Researcher: The site on this DUF7024 domain-containing protein from Pseudomonas syringae mixes strands and loops, with greasy side chains next to charged ones. How can a nanobody satisfy both, along with the polar backbone?

The target sequence is: MIKASGLSHPESWGAWSDRGDIVFRFAKPLPSKFQLVLTAKAFGPNVDKPFEVLVGHRSYPVKLTADNASYTLDIVNVDSADVLTIKVPLPTSPKQLGMSKDDRTLGIGLDQLEIRKVE

The starting nanobody is: DVQLVESGGGLVQPGGSLRLSCAASGRTLRDRPTGWFRQAPGKAREFVVAIEHLVTFSDAVSLEGRFTISRDNAKNTVYLQINSLRPEDTAVYYCASDVSSLDFGSYDEEDYDYWGQGTLVTVSS

Co-folded model of the target and the binder:
């Protein structure tokens, strides 16, 4: 069973991050090599800021646009880590931006996370 | 009683596309691991793809990204989209759910509790 934290309530398209980081904890170590396909959009001031995907001791930067799009990262998990973290650079609420009453501190709208095992 | 019913199989031409459906009853699939396996004639059943939460799992080498899993929670249904069909994709496709022990992209069929009866996909040569 995957345990996830840092996601808001599910919507039809996925979920927004709520607070800083999204953390996925897996019951088994992630594959030793895999492609991660991140389908997501950035919120507000996070557009064109580096998000970081953390697996073990390795960090993989990715910049997202405001549009929902797919990004592929080639990940090597030499530490047999069972946690994948998406670090959000600037958690910010729509309320802080004067856009609405929504006070969740958003960063990334996550549609899908695909793990394509290579080895 | 939990039931998984696959549909959407049939005869297709090489290079075509097909969408298989796995409708569940007696259990909600929303947050449960659900996957697709296939068995070609004379071969062992093999893992294709699985989904749990917003995370999907596949073998990048064997499938070359041609297989996409998705879920419609309102219909309690999981789908398998197969693109660029090839004769070697000919198989009975099985839907499976509820990995009993481990939930990271379980590639082992022994980890799945419930199985459908399968739907045949034939790709003409």
């Amino acid at each position: 069973m995957i345990k996830a934290s840092g996601l808001s309530h599910p919507e039809s398209w996925g979920a927004w991050s709520d607070r800083g980081d999204i953390v996925f904890r897996f019951a088994k170590p992630l594959p030793s090599k895999f492609q991660l396909v991140l389908t997501a959009k950035a919120f507000g001031p996070n557009v064109d800021k580096p998000f970081e995907v953390l697996v073990g001791h390795r960090s993989y930067p990715v910049k997202l646009t405001a549009d929902n799009a797919s990004y592929t990262l080639d990940i090597v998990n030499v530490d047999s880590a069972d946690v994948l973290t998406i670090k959000v650079p600037l958690p910010t609420s729509p309320k802080q931006l004067g856009m609405s009453k929504d006070d969740r501190t958003l960063g990334i709208g996550l549609d899908q996370l695909e793990i394509r095992k290579v080895e | 009683d939990v039931q998984l019913v696959e549909s959407g199989g049939g005869l297709v031409q090489p290079g075509g596309s097909l969408r298989l459906s796995c409708a569940a009853s007696g259990r909600t699939l929303r947050d449960r691991p659900t996957g697709w396996f296939r068995q070609a004639p004379g071969k062992a059943r093999e893992f294709v793809v699985a989904i749990e939460h917003l995370v999907t799992f596949s073998d990048a080498v064997s499938l070359e990204g041609r297989f996409t899993i998705s879920r419609d929670n309102a219909k309690n249904t999981v789908y398998l989209q197969i693109n660029s069909l090839r004769p070697e994709d000919t198989a009975v496709y099985y839907c499976a759910s509820d990995v009993s022990s481990l939930d990271f992209g379980s590639y082992d069929e022994e980890d799945y509790d419930y199985w459908g009866q399968g739907t045949l996909v034939t790709v003409s040569s």

Modeller: All structures and effects here come from computation, not experiment. Numbering is sequential along each chain, with no antibody scheme. The binder's CDR2 and adjoining framework pair backbone to backbone with the target strand at L113, I115 and K117, while CDR3 lies against target F26, I115 and K117. Each step is compared with the template, the best design so far.

Researcher: Take T to P at position 56 and S to G at 58 in CDR2, with D to N at 103 and Y to Q at 107 in CDR3.

Modeller: The predicted effect is strongly negative, and no reliable complex emerges. Binder T56 and S58 supply backbone hydrogen bonds to the target strand. Proline lacks an amide hydrogen and glycine is flexible, so the pairing plausibly suffers, though the substitutions cannot be judged separately.

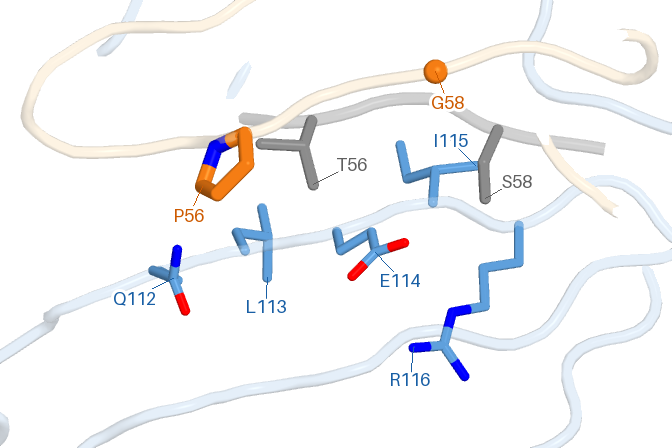
T to P at 56 and S to G at 58 beside target Q112 to R116, with old side chains gray, new ones orange and target residues blue. Each close-up shows one of several predicted models, with close polar atoms joined by dashes; only those that persist from model to model count as bonds in the text.

Researcher: What about T to N at position 56 and S to W at 58?

Modeller: This is predicted to bind far worse, with no dependable placement. Both residues can still form backbone bonds, so asparagine's weak strand preference or tryptophan's bulk may be responsible.

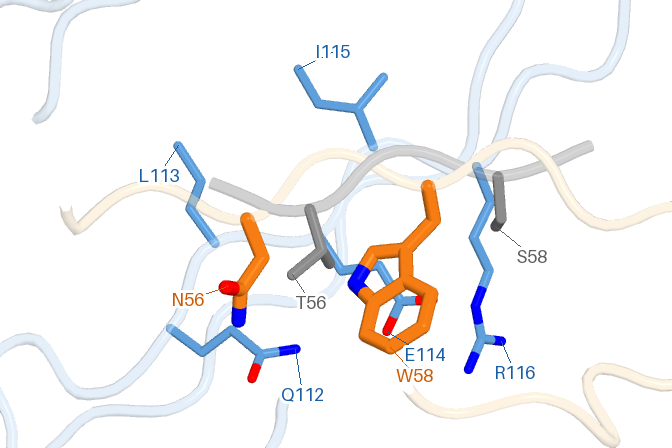
T to N at 56 and S to W at 58, overlaid on the earlier pose near target Q112 to R116.

Researcher: And T to H at position 56 with Y to S at 107?

Modeller: The pair is predicted to be severely damaging. The binding mode becomes uncertain. It gives up both the threonine that hydrogen-bonds to target Q112 and the ring resting on target K117, and either could matter.

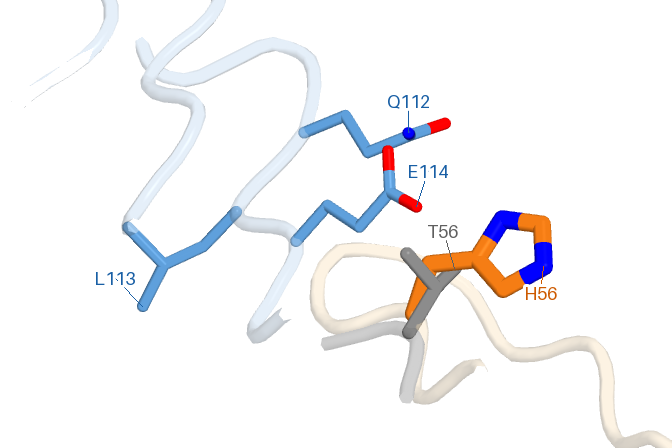
T to H at 56 beside target Q112, L113 and E114.

Researcher: Consider E to I at position 52 in CDR2 and F to N at 104 in CDR3.

Modeller: The predicted effect is neutral. Binder I52 still touches target I2 but loses M1 and the hydrogen bond to the I2 backbone. Binder N104 trades contact with target I115 for hydrogen bonds to the A27 and K28 backbone, and binder D108 gains a salt bridge to target K28. Gains and losses seem to cancel.

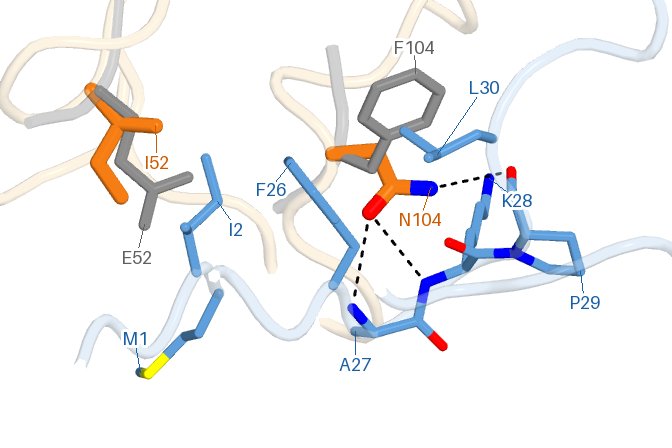
F to N at 104 and E to I at 52, with target M1, I2 and F26 to L30.

Researcher: How do E to Y at position 52 and F to P at 104 fare?

Modeller: They are predicted to be tolerated, without gain. Binder Y52 keeps only target I2, P104 exchanges target F26 and I115 for M1, and the same salt bridge appears. Neither original side chain looks essential in this template.

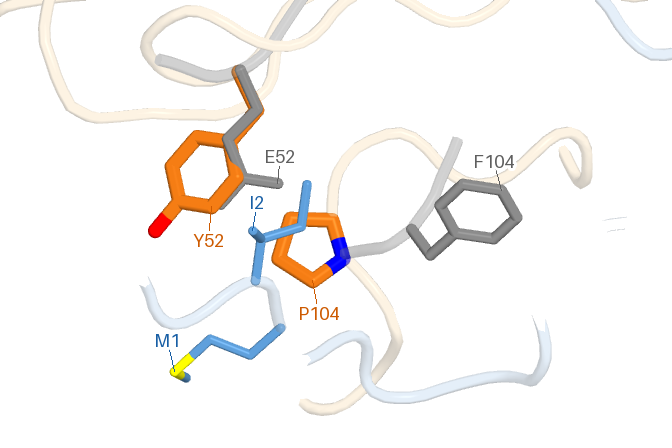
F to P at 104 and E to Y at 52 near target M1 and I2, with the old binder superposed on the new pose.

Researcher: Now E to V at position 52, L to H at 54, F to V at 57 and, in CDR3, L to W at 102.

Modeller: The predicted effect is heavily negative, leaving no trustworthy pose. In the template, binder L54 leans on target L110, and F57 on target I2, F26 and I115. Making one polar and shrinking the other may erode the hydrophobic contact, but neither is isolated.

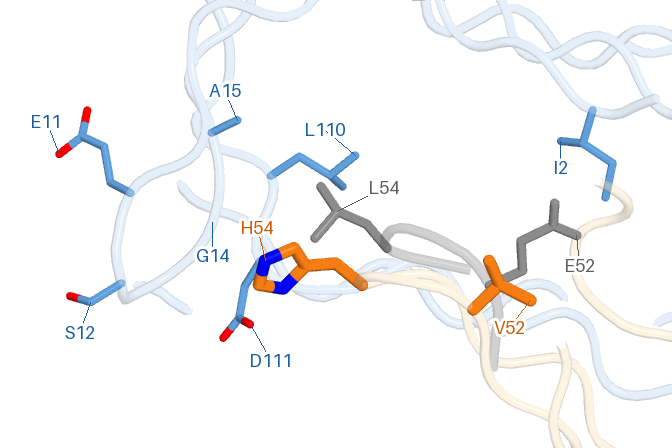
L to H at 54 and E to V at 52, with target residues including I2, L110 and D111.

Researcher: What of S to I at position 58 and Y to F at 107?

Modeller: This is predicted to bind about as well. Binder I58 preserves the backbone bonds and adds contact with target E114 and R116, while F107 holds target K117 and reaches P31. Binder T56 shifts from target Q112 to E114. The extra contacts do not explain the flat result.

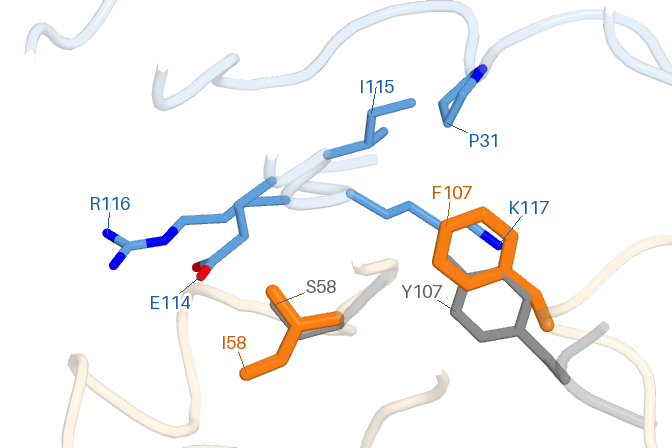
S to I at 58 and Y to F at 107, with target P31 and E114 to K117.

Researcher: Take T to I at position 56 and S to T at 58.

Modeller: The pair is predicted to be advantageous and becomes the template. Binder I56 loses the hydrogen bond to target Q112 but lies against both Q112 and E114. Binder T58 contacts target E114 and R116 and hydrogen-bonds to E114. The backbone pairing survives, and binder Y107 gains target P31 and a bond to the I115 backbone. Both new residues are beta-branched, forking close to the backbone, which probably steadies the strand.

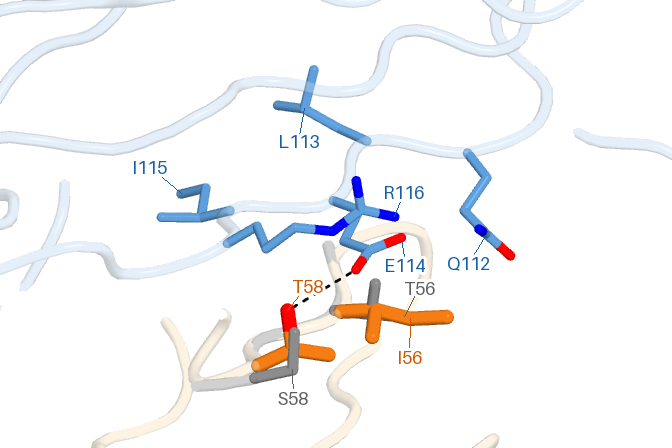
T to I at 56 and S to T at 58 along target Q112 to R116.

Researcher: And L to V at position 54 with Y to I at 107?

Modeller: That is predicted to bind worse. Binder V54 retains its contacts and adds target F24, whereas I107 lets go of target P31, K117 and the I115 backbone. Losing the ring is the likelier cause.

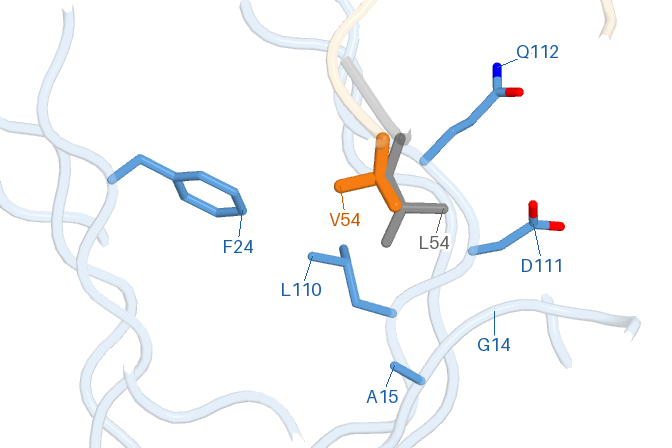
L to V at 54, with target residues including F24 and L110.

Researcher: How about T to K at position 58 and D to S at 108 in CDR3?

Modeller: The predicted effect is negative. Binder K58 forms a salt bridge with target E114, but S108 drops the template's bridge to target K28. Binder I56, F57 and Y107 each lose contact, although F104 gains some. The new charge pair apparently cannot cover those costs.

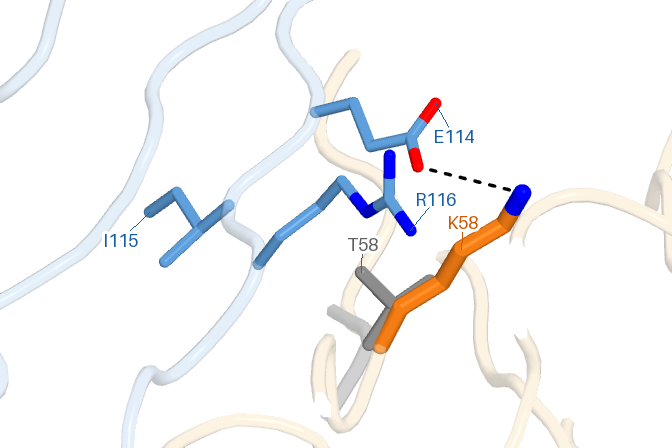
T to K at 58 beside target E114, I115 and R116.

Researcher: Consider I to F at position 56 and T to L at 58.

Modeller: These are predicted to be highly damaging. Binder F56 only grazes target L113, L58 only grazes I115, and their backbone bonds disappear. Both are hydrophobic but not beta-branched, suggesting that shape matters more here than greasiness.

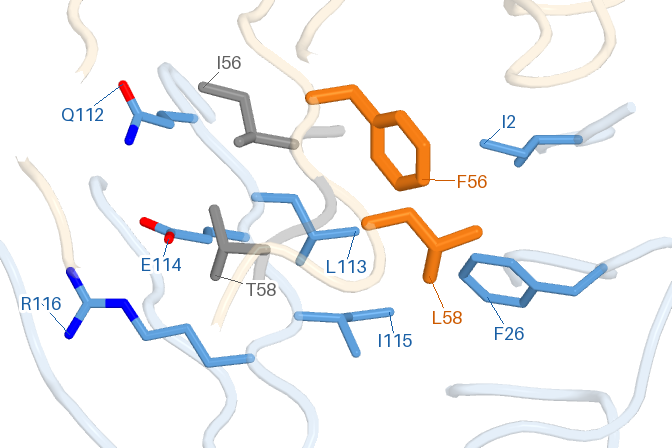
I to F at 56 and T to L at 58, with target I2, F26 and Q112 to R116.

Researcher: What follows from V to I at position 55 and D to L at 103?

Modeller: The design is predicted to bind better, and both substitutions enter the template. Binder I55 keeps target F24, L113 and I115 and extends to F26, plausibly filling that hydrophobic patch more fully. Position 103 leaves target M1 and only brushes F26 and A27, though removing a charge there may also help.

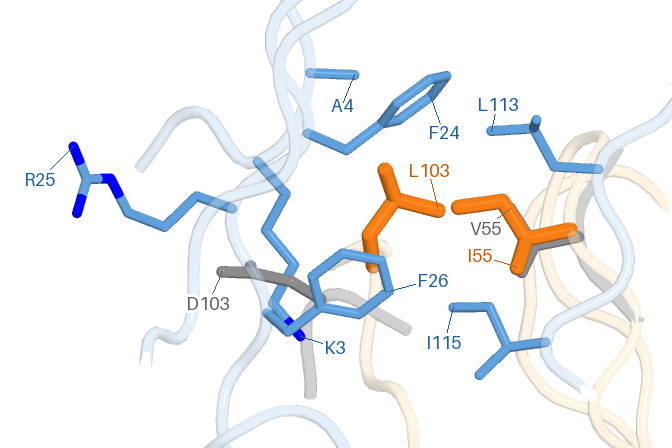
V to I at 55 and D to L at 103, with target residues including F24, F26, L113 and I115.

Researcher: Now L to P at position 54 and Y to E at 107.

Modeller: The predicted effect is negative. Binder P54 keeps its backbone bond to target L113 but swaps L110 for F24. Binder E107 makes a salt bridge with target K117 while surrendering P31 and the I115 backbone, and binder I55 and T58 also lose contacts. Charge seems a poor replacement for the ring, though proline may share the blame.

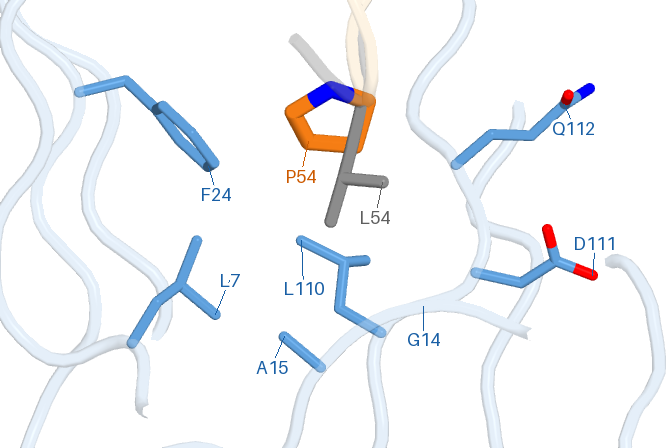
L to P at 54, with target residues including L7, F24 and L110.

Researcher: Take H to W at position 53, L to I at 54, F to N at 104 and G to T at 105.

Modeller: Together they are predicted to be advantageous, giving a new template. In CDR2, H53 scarcely reaches target L7, whereas W53 spreads across K3, A4, L7 and F24, and I54 keeps leucine's contacts. In CDR3, N104 loosens from target K28 while T105 settles against F26 and L30. Target K3 also gains a salt bridge from binder E52 and a backbone hydrogen bond from binder D31. The broad indole is a plausible contributor, but the credit belongs to the set.

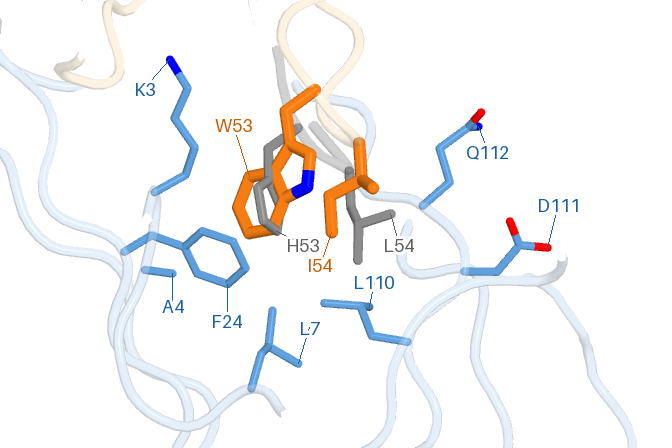
L to I at 54 and H to W at 53, with target residues including K3, A4, L7, F24 and L110.

Researcher: And R to S at position 30 in CDR1, E to I at 52, W to R at 53 and S to G at 101?

Modeller: This is predicted to bind much worse. None of the new residues holds a lasting contact, so the tryptophan's patch, the bridge to target K3 and binder S101's contact with target M1 all vanish. Arginine probably suits that partly hydrophobic, lysine-bearing surface poorly. Isoleucine at 52 is tolerated in the earlier pair, but there it has no salt bridge to break.

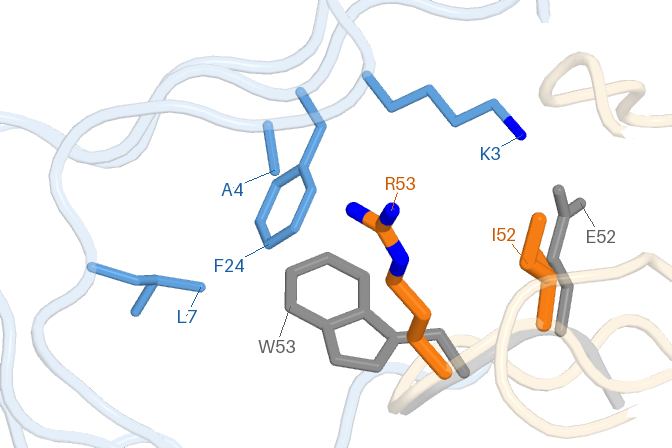
W to R at 53 and E to I at 52 near target K3, A4, L7 and F24.

Researcher: Which design comes out best, and what does this target want?

Modeller: The template containing W53 is best, with a confidently modelled interface and far better predicted binding than the start.

Its sequence is: DVQLVESGGGLVQPGGSLRLSCAASGRTLRDRPTGWFRQAPGKAREFVVAIEWIIIFTDAVSLEGRFTISRDNAKNTVYLQINSLRPEDTAVYYCASDVSSLLNTSYDEEDYDYWGQGTLVTVSS

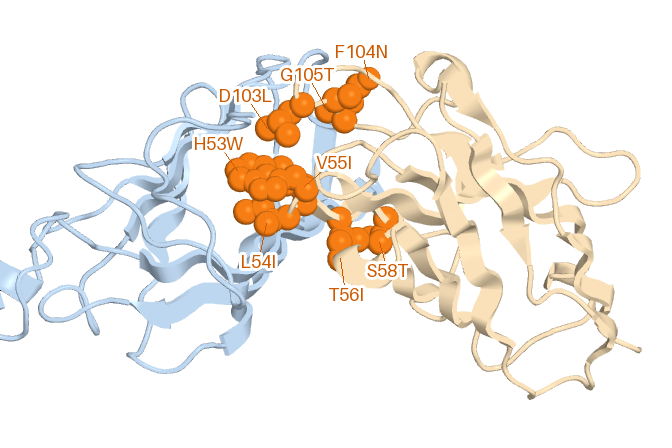
The final complex, target pale blue and binder pale orange, with side chains that differ from the start as orange spheres.

Modeller: The predictions favor a binder strand paired with target L113, I115 and K117, with beta-branched residues at binder 56 and 58, ideally isoleucine and threonine. They favor hydrophobic side chains at binder 54, 55 and 57 against target L110, F24, F26, L113 and I115, with L103 and T105 adding cover around target F26. Aromatic rings suit binder 53, over target K3, A4, L7 and F24, and binder 107, by target P31 and K117. Acidic residues at binder 52, 108 and 111 meet target K3 and K28. Although substitutions are only seen in combination, the predictions argue against proline or bulky rings at 56 and 58, losing the rings at 53, 57 and 107, and trading a snug contact for a salt bridge.